# Swapping residues in a VH/VL binder for a Mesorhizobium DUF59 protein

The target is a DUF59 domain-containing protein from unclassified Mesorhizobium.

Target sequence: MQESELRDLIARTLEGILDPCSMAAGAPAGLVSMGLVGPVDVTPALGSNKADVRVTLFVTEPGCMVSALFQITAKEKLEKIEEIASADVRVDHGHLWDPSQMTKEYRERLGKYRSCQTRHMQKANA

Starting binder: VH: EVQLLESGGGLEQPGGSLRLSCVVSGFTFRDAFMNWVRQAPGKGLEWVAIIYYDGSYKYHADSVKGRFTISRDDSKNTLFLQMNNLRAEDTAVYYCTTFMFLTRFELVVFWGQGTLVTVSS VL: DIVMTQSPLSLPVSPGEPASISCRSTQSLLYRGINFLDWYLQKPGQSPQLLIYLASIRASGVPDRFSGSGSGTYFTLKISRVEAEDFGVYYCVQTFENSSTFGQGTKLEIK

Backbone model:
């Protein structure tokens, strides 16, 4: 598998881990859509045709137990990929997340949902 | 086999300083979150500080913020707590503790035996 | 800060009887369908030991007479039949934030 194909598979795998903030907003999104995936480093594993992968993740709700569970979950899902020898997943708690870090596609979907939800909420309160 | 061994406790006067150490073996120290938790005599447990792997982030309880500093030396597998401007209410047994997920479904937690700090005039 | 409030603070019980301890938080501990609430037992003269994590999962080696339940802001630890080794002080702790906070403790003692 070429590196670009492996990077796409990594991104799809991480997108399968849904962000709870997006669930609360009623527009489910994975880690990639939420802008919660930082650097991804792919290097050949020594003595193998597989790769060693290092992933930095961000969180919107920092806490050591939360990040530890998130970290092991991502590690386990990535290490199920046959082409990956090891995944080293770290969480950067110092990253200041804001909505502009969401993907363009997700921001557009969220805008449609929030617009409908805002009108519904305003009508109910009136 | 995981071991956490605290040391550096003792008797000190108010306004004094102590440095606690916790030597760790049996897991990859540089990958671990490390904590200090204390217990005053006859009282409950109180979290004191946490340091993230490789020292990337440090957090302290409000009761010790500005006086205590958590740190780590990954080359010696050692966690530290620098305790400055000690007060009588800092008297406690100080535990070194950590946790790890072996899988997303299995958490293990390790505690040291504790080291006693007594602050009195 | 998230405040953890335990009830009761002292629980006299005879061996063989059930026991129930509650823990309430000032904020929800629910994140991604998971409650970040743990239970510890501290026996006299010992370091604390983990009993239950993530509200309901027994730690390795913990007997199945211990069970945890609850969600959000209210949690319960139950012992179906108290045994002699169960006496000590029980703590809940929120692990939602880095600034973890413990409940006051519940002393389980012989009636």
């Amino acid at each position: 598998m070429q590196e670009s194909e492996l990077r796409d598979l990594i991104a799809r795998t991480l997108e399968g881990i849904l962000d709870p903030c997006s669930m609360a907003a009623g527009a489910p999104a994975g880690l990639v859509s939420m802008g919660l995936v930082g650097p991804v480093d792919v290097t050949p594993a020594l003595g193998s045709n597989k790769a060693d992968v290092r992933v930095t993740l961000f969180v919107t709700e920092p806490g050591c137990m939360v990040s530890a569970l998130f970290q092991i979950t991502a590690k386990e899902k990535l290490e199920k990929i046959e082409e990956i020898a090891s995944a080293d997943v770290r969480v950067d708690h110092g990253h200041l997340w804001d909505p502009s870090q969401m993907t363009k596609e997700y921001r557009e979907r969220l805008g449609k949902y929030r617009s409908c939800q805002t009108r519904h909420m305003q009508k109910a309160n009136a | 086999e995981v071991q956490l061994l605290e040391s550096g406790g003792g008797l000190e006067q108010p306004g004094g300083s102590l440095r606690l150490s916790c030597v760790v073996s049996g897991f990859t120290f540089r990958d671990a979150f490390m904590n200090w938790v204390r217990q005053a005599p006859g009282k409950g447990l109180e979290w004191v500080a946490i340091i993230y792997y490789d020292g990337s982030y440090k957090y302290h309880a409000d009761s010790v913020k500005g006086r205590f500093t958590i740190s780590r030396d990954d080359s010696k597998n050692t966690l530290f707590l620098q305790m400055n401007n000690l007060r009588a209410e800092d008297t406690a047994v100080y535990y070194c503790t950590t946790f790890m997920f072996l899988t997303r479904f299995e958490l293990v937690v390790f505690w040291g035996q504790g080291t006693l700090v007594t602050v009195s005039s | 800060d998230i405040v953890m409030t335990q009830s009761p603070l002292s629980l006299p019980v005879s061996p063989g009887e059930p026991a129930s301890i509650s823990c309430r938080s000032t904020q929800s501990l629910l994140y991604r369908g998971i409650n970040f609430l743990d239970w510890y037992l501290q026996k006299p003269g010992q370091s604390p030991q983990l009993l239950i994590y993530l509200a309901s999962i027994r730690a390795s080696g913990v007997p199945d007479r211990f069970s945890g339940s609850g969600s959000g802001t209210y949690f319960t630890l139950k012992i179906s039949r108290v045994e002699a080794e169960d006496f000590g002080v029980y703590y809940c702790v929120q692990t939602f934030e880095n600034s973890s906070t413990f409940g006051q403790g519940t002393k389980l003692e012989i009636k």

Every structure below is a computed model, and whether a swap raised, lowered or preserved binding was also judged by computation, not measured at the bench.

## 1. p.Tyr52Lys in VH with p.Leu54Lys in VL

Carrying p.Tyr52Lys (VH, CDR-H2) and p.Leu54Lys (VL, CDR-L2), the complex with the target was predicted to be less stable than the reference, which at this point was the starting binder. Numbering simply runs along each chain as shown. The swaps replaced an aromatic and a greasy side chain with two positive charges. Neither binder could be placed on the target with confidence, so no contacts explain the drop. The reference stayed as it was.

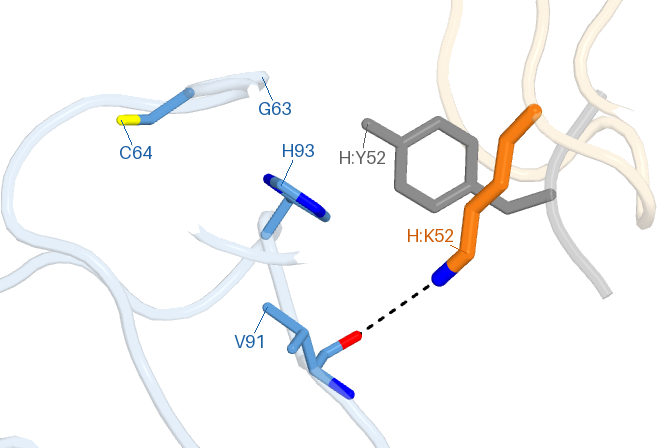
Close-up of p.Tyr52Lys in VH, with the old side chain in gray, the new one in orange and target residues Gly63, Cys64, Val91 and His93 in blue. These views use one predicted model apiece and draw its polar contacts as dashes; some don't hold up in repeat predictions, and the text doesn't count them.

## 2. p.Arg104Asn in VH

The binder was changed by p.Arg104Asn in CDR-H3 of VH, and what followed for predicted binding was impairment. The swap traded a long, positively charged side chain for a shorter, neutral, polar one. Again neither version had a trustworthy placement, so the model cannot say what Arg104 had been doing or what Asn104 failed to do. The reference was kept.

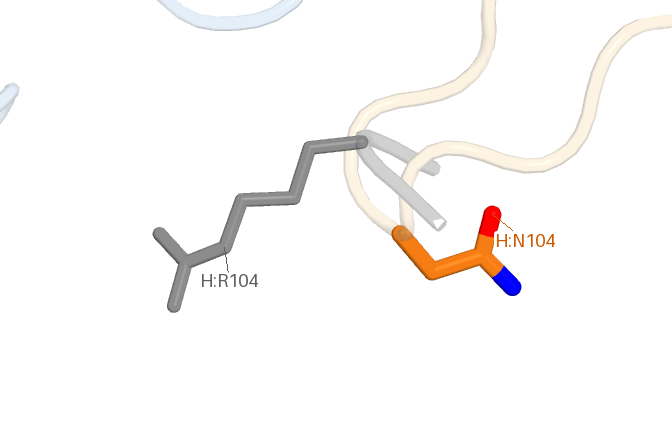
Close-up of p.Arg104Asn in VH, with the old binder laid onto the new pose and no target residue close enough to be drawn.

## 3. p.Glu97Gly in VL

Variant p.Glu97Gly, in CDR-L3 of VL, was predicted to be stabilizing for binding, and it became the new reference. Glu97 had no reliable contacts to compare against. Gly97 sat lightly against the target's Pro62, Gly63 and Cys64. My inference is that a negative charge was a poor match for these uncharged neighbors, and glycine removed it along with the side chain's bulk.

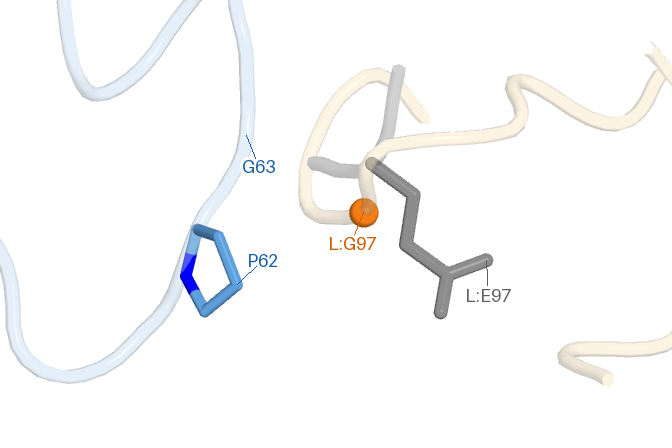
Close-up of p.Glu97Gly in VL, with target residues Pro62 and Gly63.

## 4. p.Phe33Tyr in VH with p.Arg32Phe in VL

Here p.Phe33Tyr (VH, CDR-H1) and p.Arg32Phe (VL, CDR-L1) were examined together, and predicted binding to the target was enhanced. The pair was carried forward.

Tyr33 kept the contacts of Phe33, against the target's Cys64 and Ala68. The bigger change was in VL: Arg32 had touched only Phe70, while Phe32 packed against Gly30, Leu31, Met34, Leu36 and Phe70. An uncharged aromatic ring probably suits that largely hydrophobic patch better than arginine. Against this, VH Tyr52 lost its hydrogen bond and packing with Ser67. Since the swaps came together, neither can claim the gain alone.

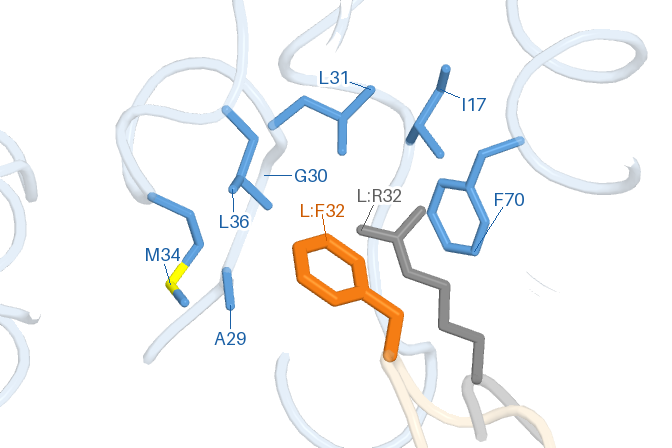
Close-up of p.Arg32Phe in VL, with target residues Ile17, Ala29, Gly30, Leu31, Met34, Leu36 and Phe70.

## 5. p.Tyr57Thr in VH with p.Tyr31Phe and p.Phe96Leu in VL

Carrying p.Tyr57Thr (VH, CDR-H2), p.Tyr31Phe (VL, CDR-L1) and p.Phe96Leu (VL, CDR-L3), the binder was predicted to bind about like the reference, which therefore stayed.

Thr57 still packed on the target's His93 but lost the hydrogen bond Tyr57 had made to the backbone of Gly94. Phe31 lacked the hydroxyl, and both hydrogen bonds to Thr60 went; it kept Val66 and Phe70 and exchanged Glu61 for Pro62. Leu96 also moved from Glu61 to Pro62, and its backbone gained a hydrogen bond with the backbone of Gly63. Elsewhere, VH Tyr33 picked up His93 and VH Tyr53 bonded to the backbone of Val91, while VL Phe32 let go of Met34 and Leu36. Gains and losses may simply have offset each other.

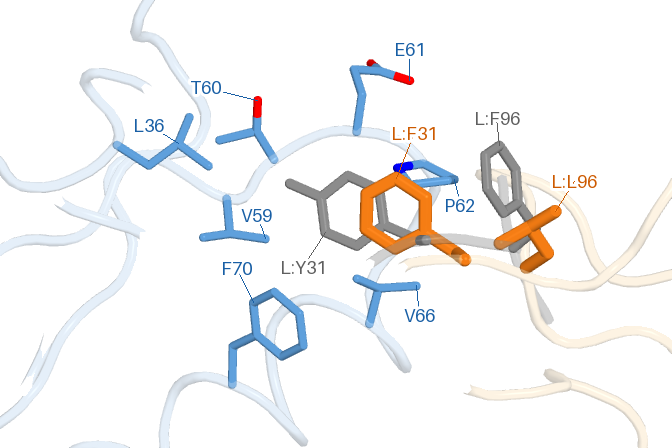
Close-up of p.Tyr31Phe and p.Phe96Leu in VL, with target residues Leu36, Val59, Thr60, Glu61, Pro62, Val66 and Phe70.

## 6. p.Thr28Asn, p.Thr103Ser and p.Arg104Ala in VH

In VH, p.Thr28Asn (CDR-H1), p.Thr103Ser and p.Arg104Ala (both CDR-H3) were predicted to make the binder bind the target better, and all three were carried forward.

Position 28 had no lasting contact either way, and position 103 stayed at the fringe of the target's Ile72 and Glu76. Arg104 had formed a salt bridge with Glu76 while sitting near the like-charged Lys77 and Lys80. Ala104 gave up both, keeping its packing on Thr73 and its backbone hydrogen bond to Glu76. VH Phe105 gained Leu69, and Tyr57 lost its bond to the Gly94 backbone. Relief from the lysines may have helped, but neutral asparagine had fared worse here in trial 2, so charge cannot be the whole account.

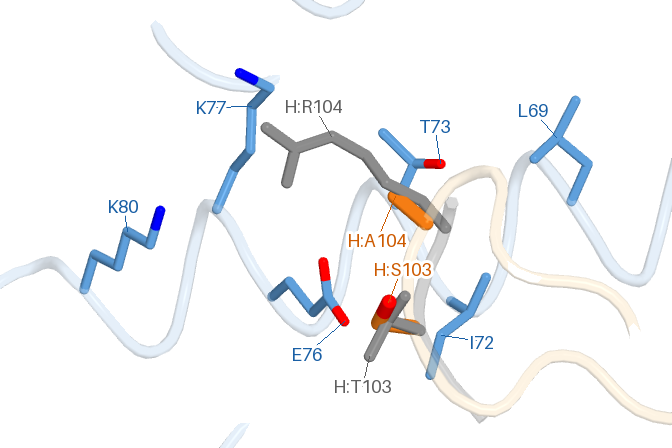
Close-up of p.Arg104Ala and p.Thr103Ser in VH, with target residues Leu69, Ile72, Thr73, Glu76, Lys77 and Lys80.

## 7. p.Ile34Thr in VL

Carrying p.Ile34Thr in CDR-L1 of VL, the complex was predicted to be less stable than the reference, so the swap was dropped. Both side chains packed on the target's Leu69, but threonine is more polar than isoleucine and probably a weaker partner for leucine. Contacts also slipped in VH: Asp54 lost its salt bridge with Arg90, Ala104 its packing on Thr73 and Phe105 its packing on Leu69. Tyr57 regained its hydrogen bond to the Gly94 backbone.

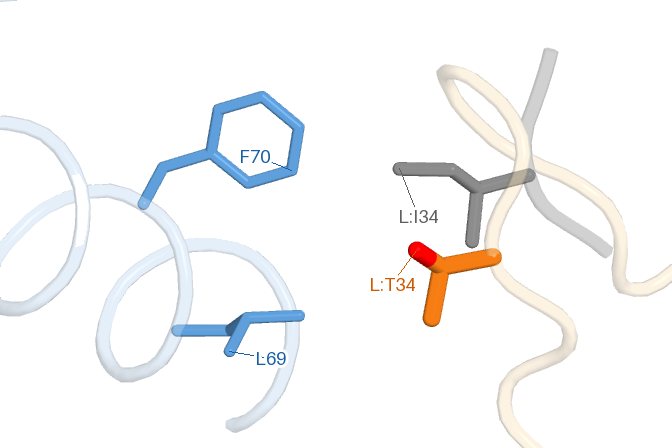
Close-up of p.Ile34Thr in VL, with target residues Leu69 and Phe70.

## 8. p.Tyr57Gln in VH with p.Leu54Arg in VL

The binder was changed by p.Tyr57Gln (VH, CDR-H2) and p.Leu54Arg (VL, CDR-L2), and what followed for predicted binding was impairment. The reference was retained.

Tyr57 had hydrogen-bonded to the target's Asp92 and to the backbone of His93 while packing on His93; Gln57 kept only the packing. Arg54 actually rested more firmly on Leu69 than Leu54 had. In VH, Tyr33 exchanged Ala68 and Gln71 for a bond to His93, and Tyr52 exchanged its bond to His93 for one to the Cys64 backbone. The lost bonds at position 57 may have contributed, but the swaps were not separated.

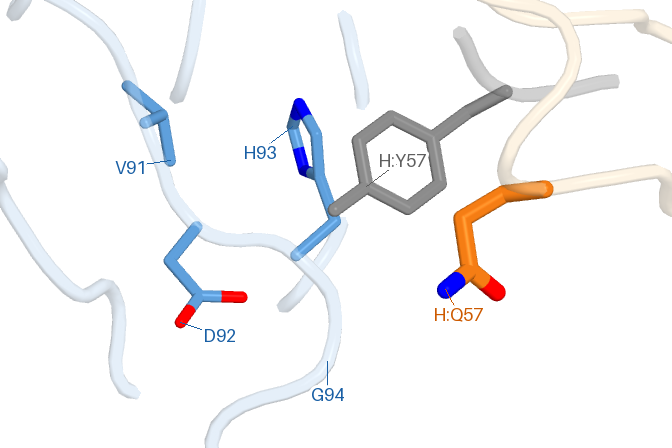
Close-up of p.Tyr57Gln in VH, with target residues Val91, Asp92, His93 and Gly94.

## 9. p.Asp54Thr and p.Leu107Trp in VH with p.Phe96Trp in VL

The variant combining p.Asp54Thr (VH, CDR-H2), p.Leu107Trp (VH, CDR-H3) and p.Phe96Trp (VL, CDR-L3) was predicted to be strongly destabilizing for binding, and was not kept. In the reference, Asp54 formed a salt bridge with the target's Arg90, Leu107 packed on Met65, and Phe96 packed on Glu61. The variant had no dependable placement, so its new contacts are unknown. Threonine cannot replace the lost charge, and two bulky tryptophans may not have fitted, but the trial does not say which swap did the damage.

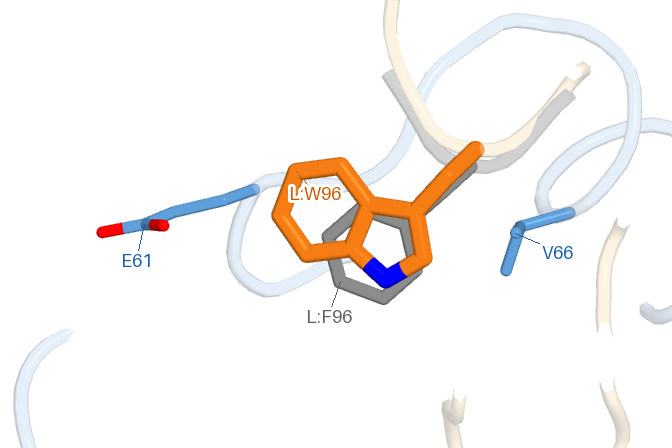
Close-up of p.Phe96Trp in VL, with target residues Glu61 and Val66.

## 10. p.Tyr53Gln and p.Ala104Lys in VH with p.Phe36Val in VL

Here p.Tyr53Gln (VH, CDR-H2), p.Ala104Lys (VH, CDR-H3) and p.Phe36Val (VL, CDR-L1) were examined, and predicted binding was diminished. The reference stood.

Tyr53 had bonded to and packed on the target's Gln71; Gln53 only grazed it. Lys104 kept the Thr73 packing and the backbone bond to Glu76, but brought a positive charge close to Lys77. Val36 held Met65 and lost Val66 and Leu69, as might be expected of a smaller side chain. In VH, Tyr33 and Tyr52 made the same exchanges as in trial 8, except that Tyr52 gained no bond to Cys64; Tyr57 gained one to the Gly94 backbone. Blame cannot be divided.

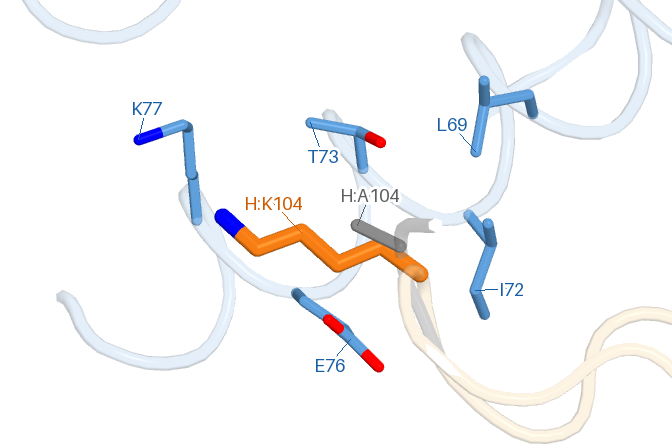
Close-up of p.Ala104Lys in VH, with target residues Leu69, Ile72, Thr73, Glu76 and Lys77.

## 11. p.Tyr57Asp, p.Ser103Gly and p.Ala104Thr in VH

Carrying p.Tyr57Asp (CDR-H2), p.Ser103Gly and p.Ala104Thr (both CDR-H3), all in VH, the binder was predicted to bind far worse than the reference, which was kept. Asp57 lost both of Tyr57's hydrogen bonds and most of its packing on the target's His93. Gly103 no longer reached Ile72, and Thr104 lost the backbone bond to Glu76. VL Asn98 gained a bond to the Cys64 backbone. A negative charge near Asp92 was probably unwelcome, though the three swaps cannot be told apart.

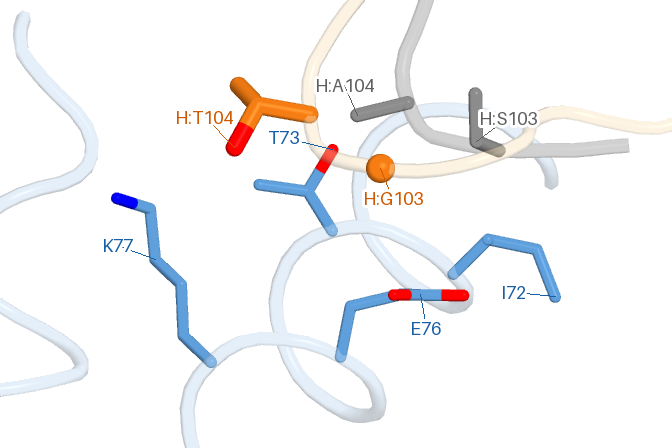
Close-up of p.Ala104Thr and p.Ser103Gly in VH, with target residues Ile72, Thr73, Glu76 and Lys77.

## 12. p.Tyr33Asn, p.Ile50Arg and p.Leu107Phe in VH

In VH, p.Tyr33Asn (CDR-H1), p.Ile50Arg (CDR-H2) and p.Leu107Phe (CDR-H3) were predicted to make the binder bind the target far worse, and the reference was unchanged. Tyr33 had packed on the target's Cys64 and Ala68 and bonded to Gln71, Ile50 had packed on Cys64, and Leu107 on Met65. No replacement could be placed reliably. A likely problem is arginine's charge where a greasy isoleucine had been, but no swap was tested alone.

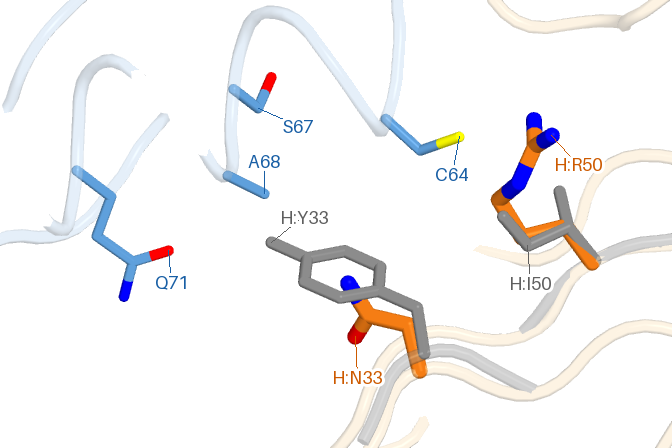
Close-up of p.Tyr33Asn and p.Ile50Arg in VH, with the variant laid onto the earlier design's pose and target residues Cys64, Ser67, Ala68 and Gln71.

## 13. p.Phe96Leu and p.Ser99Pro in VL

Carrying p.Phe96Leu and p.Ser99Pro, both in CDR-L3 of VL, the complex was predicted to be more stable than the reference, and the pair was carried forward. Leu96 still packed on the target's Glu61 and its backbone gained a hydrogen bond with that of Gly63, as in trial 5. Position 99 had no lasting contact before or after. VH Tyr52 gained a bond to the Pro62 backbone, while Asp54 lost its salt bridge with Arg90 and Tyr57 its bond to the His93 backbone. The Gly63 bond may have helped, but it had brought no net gain in trial 5's different company.

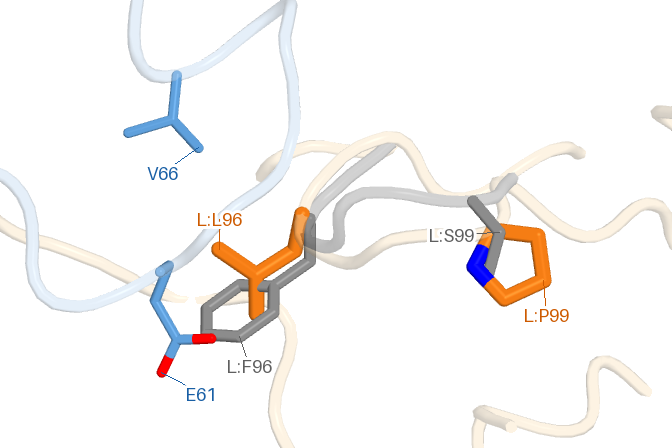
Close-up of p.Phe96Leu and p.Ser99Pro in VL, with target residues Glu61 and Val66.

## 14. p.Phe101Val in VH

The binder was changed by p.Phe101Val in CDR-H3 of VH, and the predicted consequence was impairment; phenylalanine was retained. Phe101 had packed on the target's Met65, Ala68, Leu69 and Ile72. Val101 kept Ala68 and Ile72 only. The smaller side chain probably left part of this hydrophobic surface uncovered.

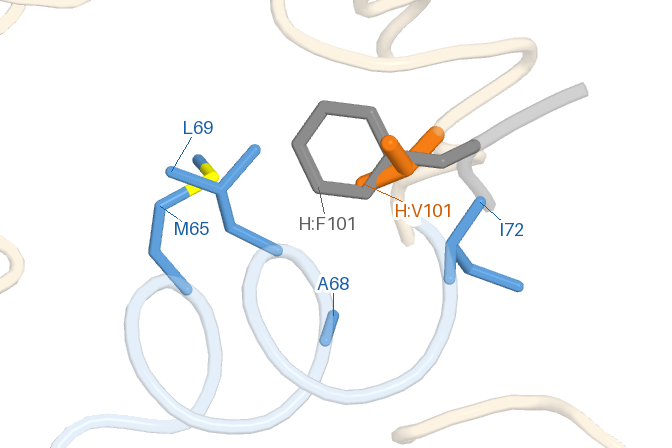
Close-up of p.Phe101Val in VH, with target residues Met65, Ala68, Leu69 and Ile72.

## 15. p.Tyr33Val in VH with p.Thr95Ile in VL

The variant with p.Tyr33Val (VH, CDR-H1) and p.Thr95Ile (VL, CDR-L3) was predicted to be strongly destabilizing for binding, and was set aside. Tyr33 had packed on the target's Cys64 and Ala68 and bonded to Gln71; Thr95 had packed on Met65. The variant had no reliable placement. Valine has neither the ring nor the hydroxyl, which may matter here, but the effect of Ile95 was not isolated.

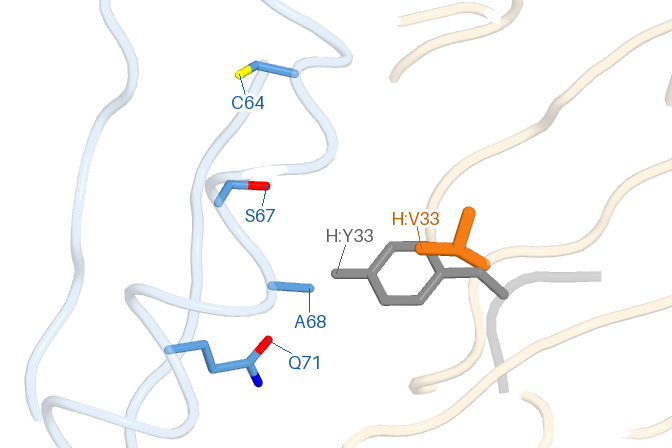
Close-up of p.Tyr33Val in VH, with target residues Cys64, Ser67, Ala68 and Gln71.

## 16. p.Phe32Met and p.Asn98Asp in VL

Here p.Phe32Met (CDR-L1) and p.Asn98Asp (CDR-L3), both in VL, were examined, and predicted binding was diminished by them. The reference was kept. Phe32 had packed on the target's Leu18, Gly30, Leu31, Met34, Leu36 and Phe70; Met32 kept Phe70 and added only Pro20. Asp98 moved from Pro62 to Gly63 and Cys64, and its bond moved from the backbone of Pro62 to that of Cys64. The lost coverage around position 32 is a plausible cause, though not a proven one.

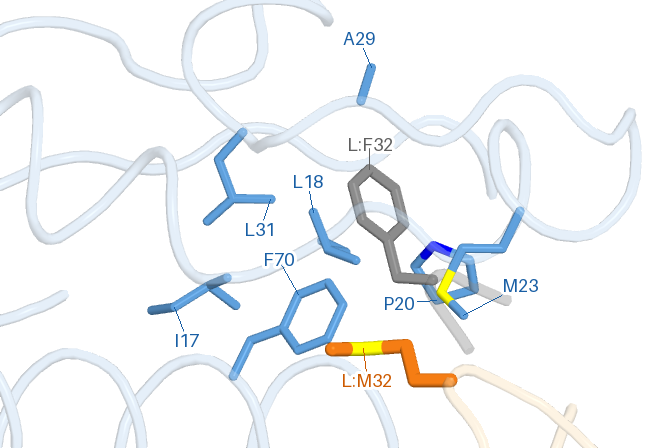
Close-up of p.Phe32Met in VL, with target residues Ile17, Leu18, Pro20, Met23, Ala29, Leu31 and Phe70.

## The best design and what this target wants

The best design overall was the one from trial 13, predicted to bind far better than the starting binder, with moderate confidence in its interface.

Final binder: VH: EVQLLESGGGLEQPGGSLRLSCVVSGFNFRDAYMNWVRQAPGKGLEWVAIIYYDGSYKYHADSVKGRFTISRDDSKNTLFLQMNNLRAEDTAVYYCTTFMFLSAFELVVFWGQGTLVTVSS VL: DIVMTQSPLSLPVSPGEPASISCRSTQSLLYFGINFLDWYLQKPGQSPQLLIYLASIRASGVPDRFSGSGSGTYFTLKISRVEAEDFGVYYCVQTLGNPSTFGQGTKLEIK

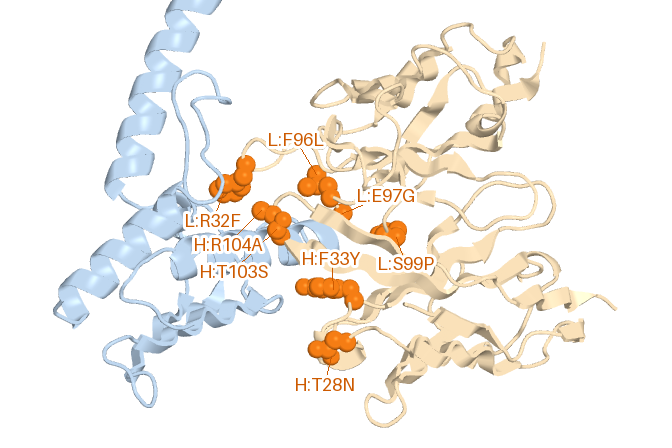
The whole final complex, with the target in pale blue, the binder in pale orange and the side chains that differ from the start as orange spheres.

The predictions favor a binder that covers the target's helical stretch from Cys64 to Thr73 with hydrophobic and aromatic side chains. The clearest support comes from swaps made alone: keep phenylalanine at VH 101 and isoleucine at VL 34, and avoid glutamate at VL 97, where glycine did better.

Other preferences rest on combined swaps. Phenylalanine at VL 32 was favored over both arginine and methionine, in line with its broad packing around Leu31 and Phe70. Tyrosine suited VH 33, and designs with asparagine or valine there fared far worse. Leucine at VL 96 looked acceptable or better, whereas tryptophan appeared only in a failed trio. It also seems prudent to keep VH Ile50, VH Leu107 and VL Phe36 hydrophobic.

Polar contacts matter at the edges. VH Tyr53 reached Gln71. At VH 57, threonine was tolerated in one combination, while glutamine and especially aspartate kept worse company. At VH 104, small alanine was favored; asparagine alone did worse, and lysine and threonine appeared only in losing sets. The Asp54 to Arg90 salt bridge looks helpful but not essential, since the best design was predicted to do without it.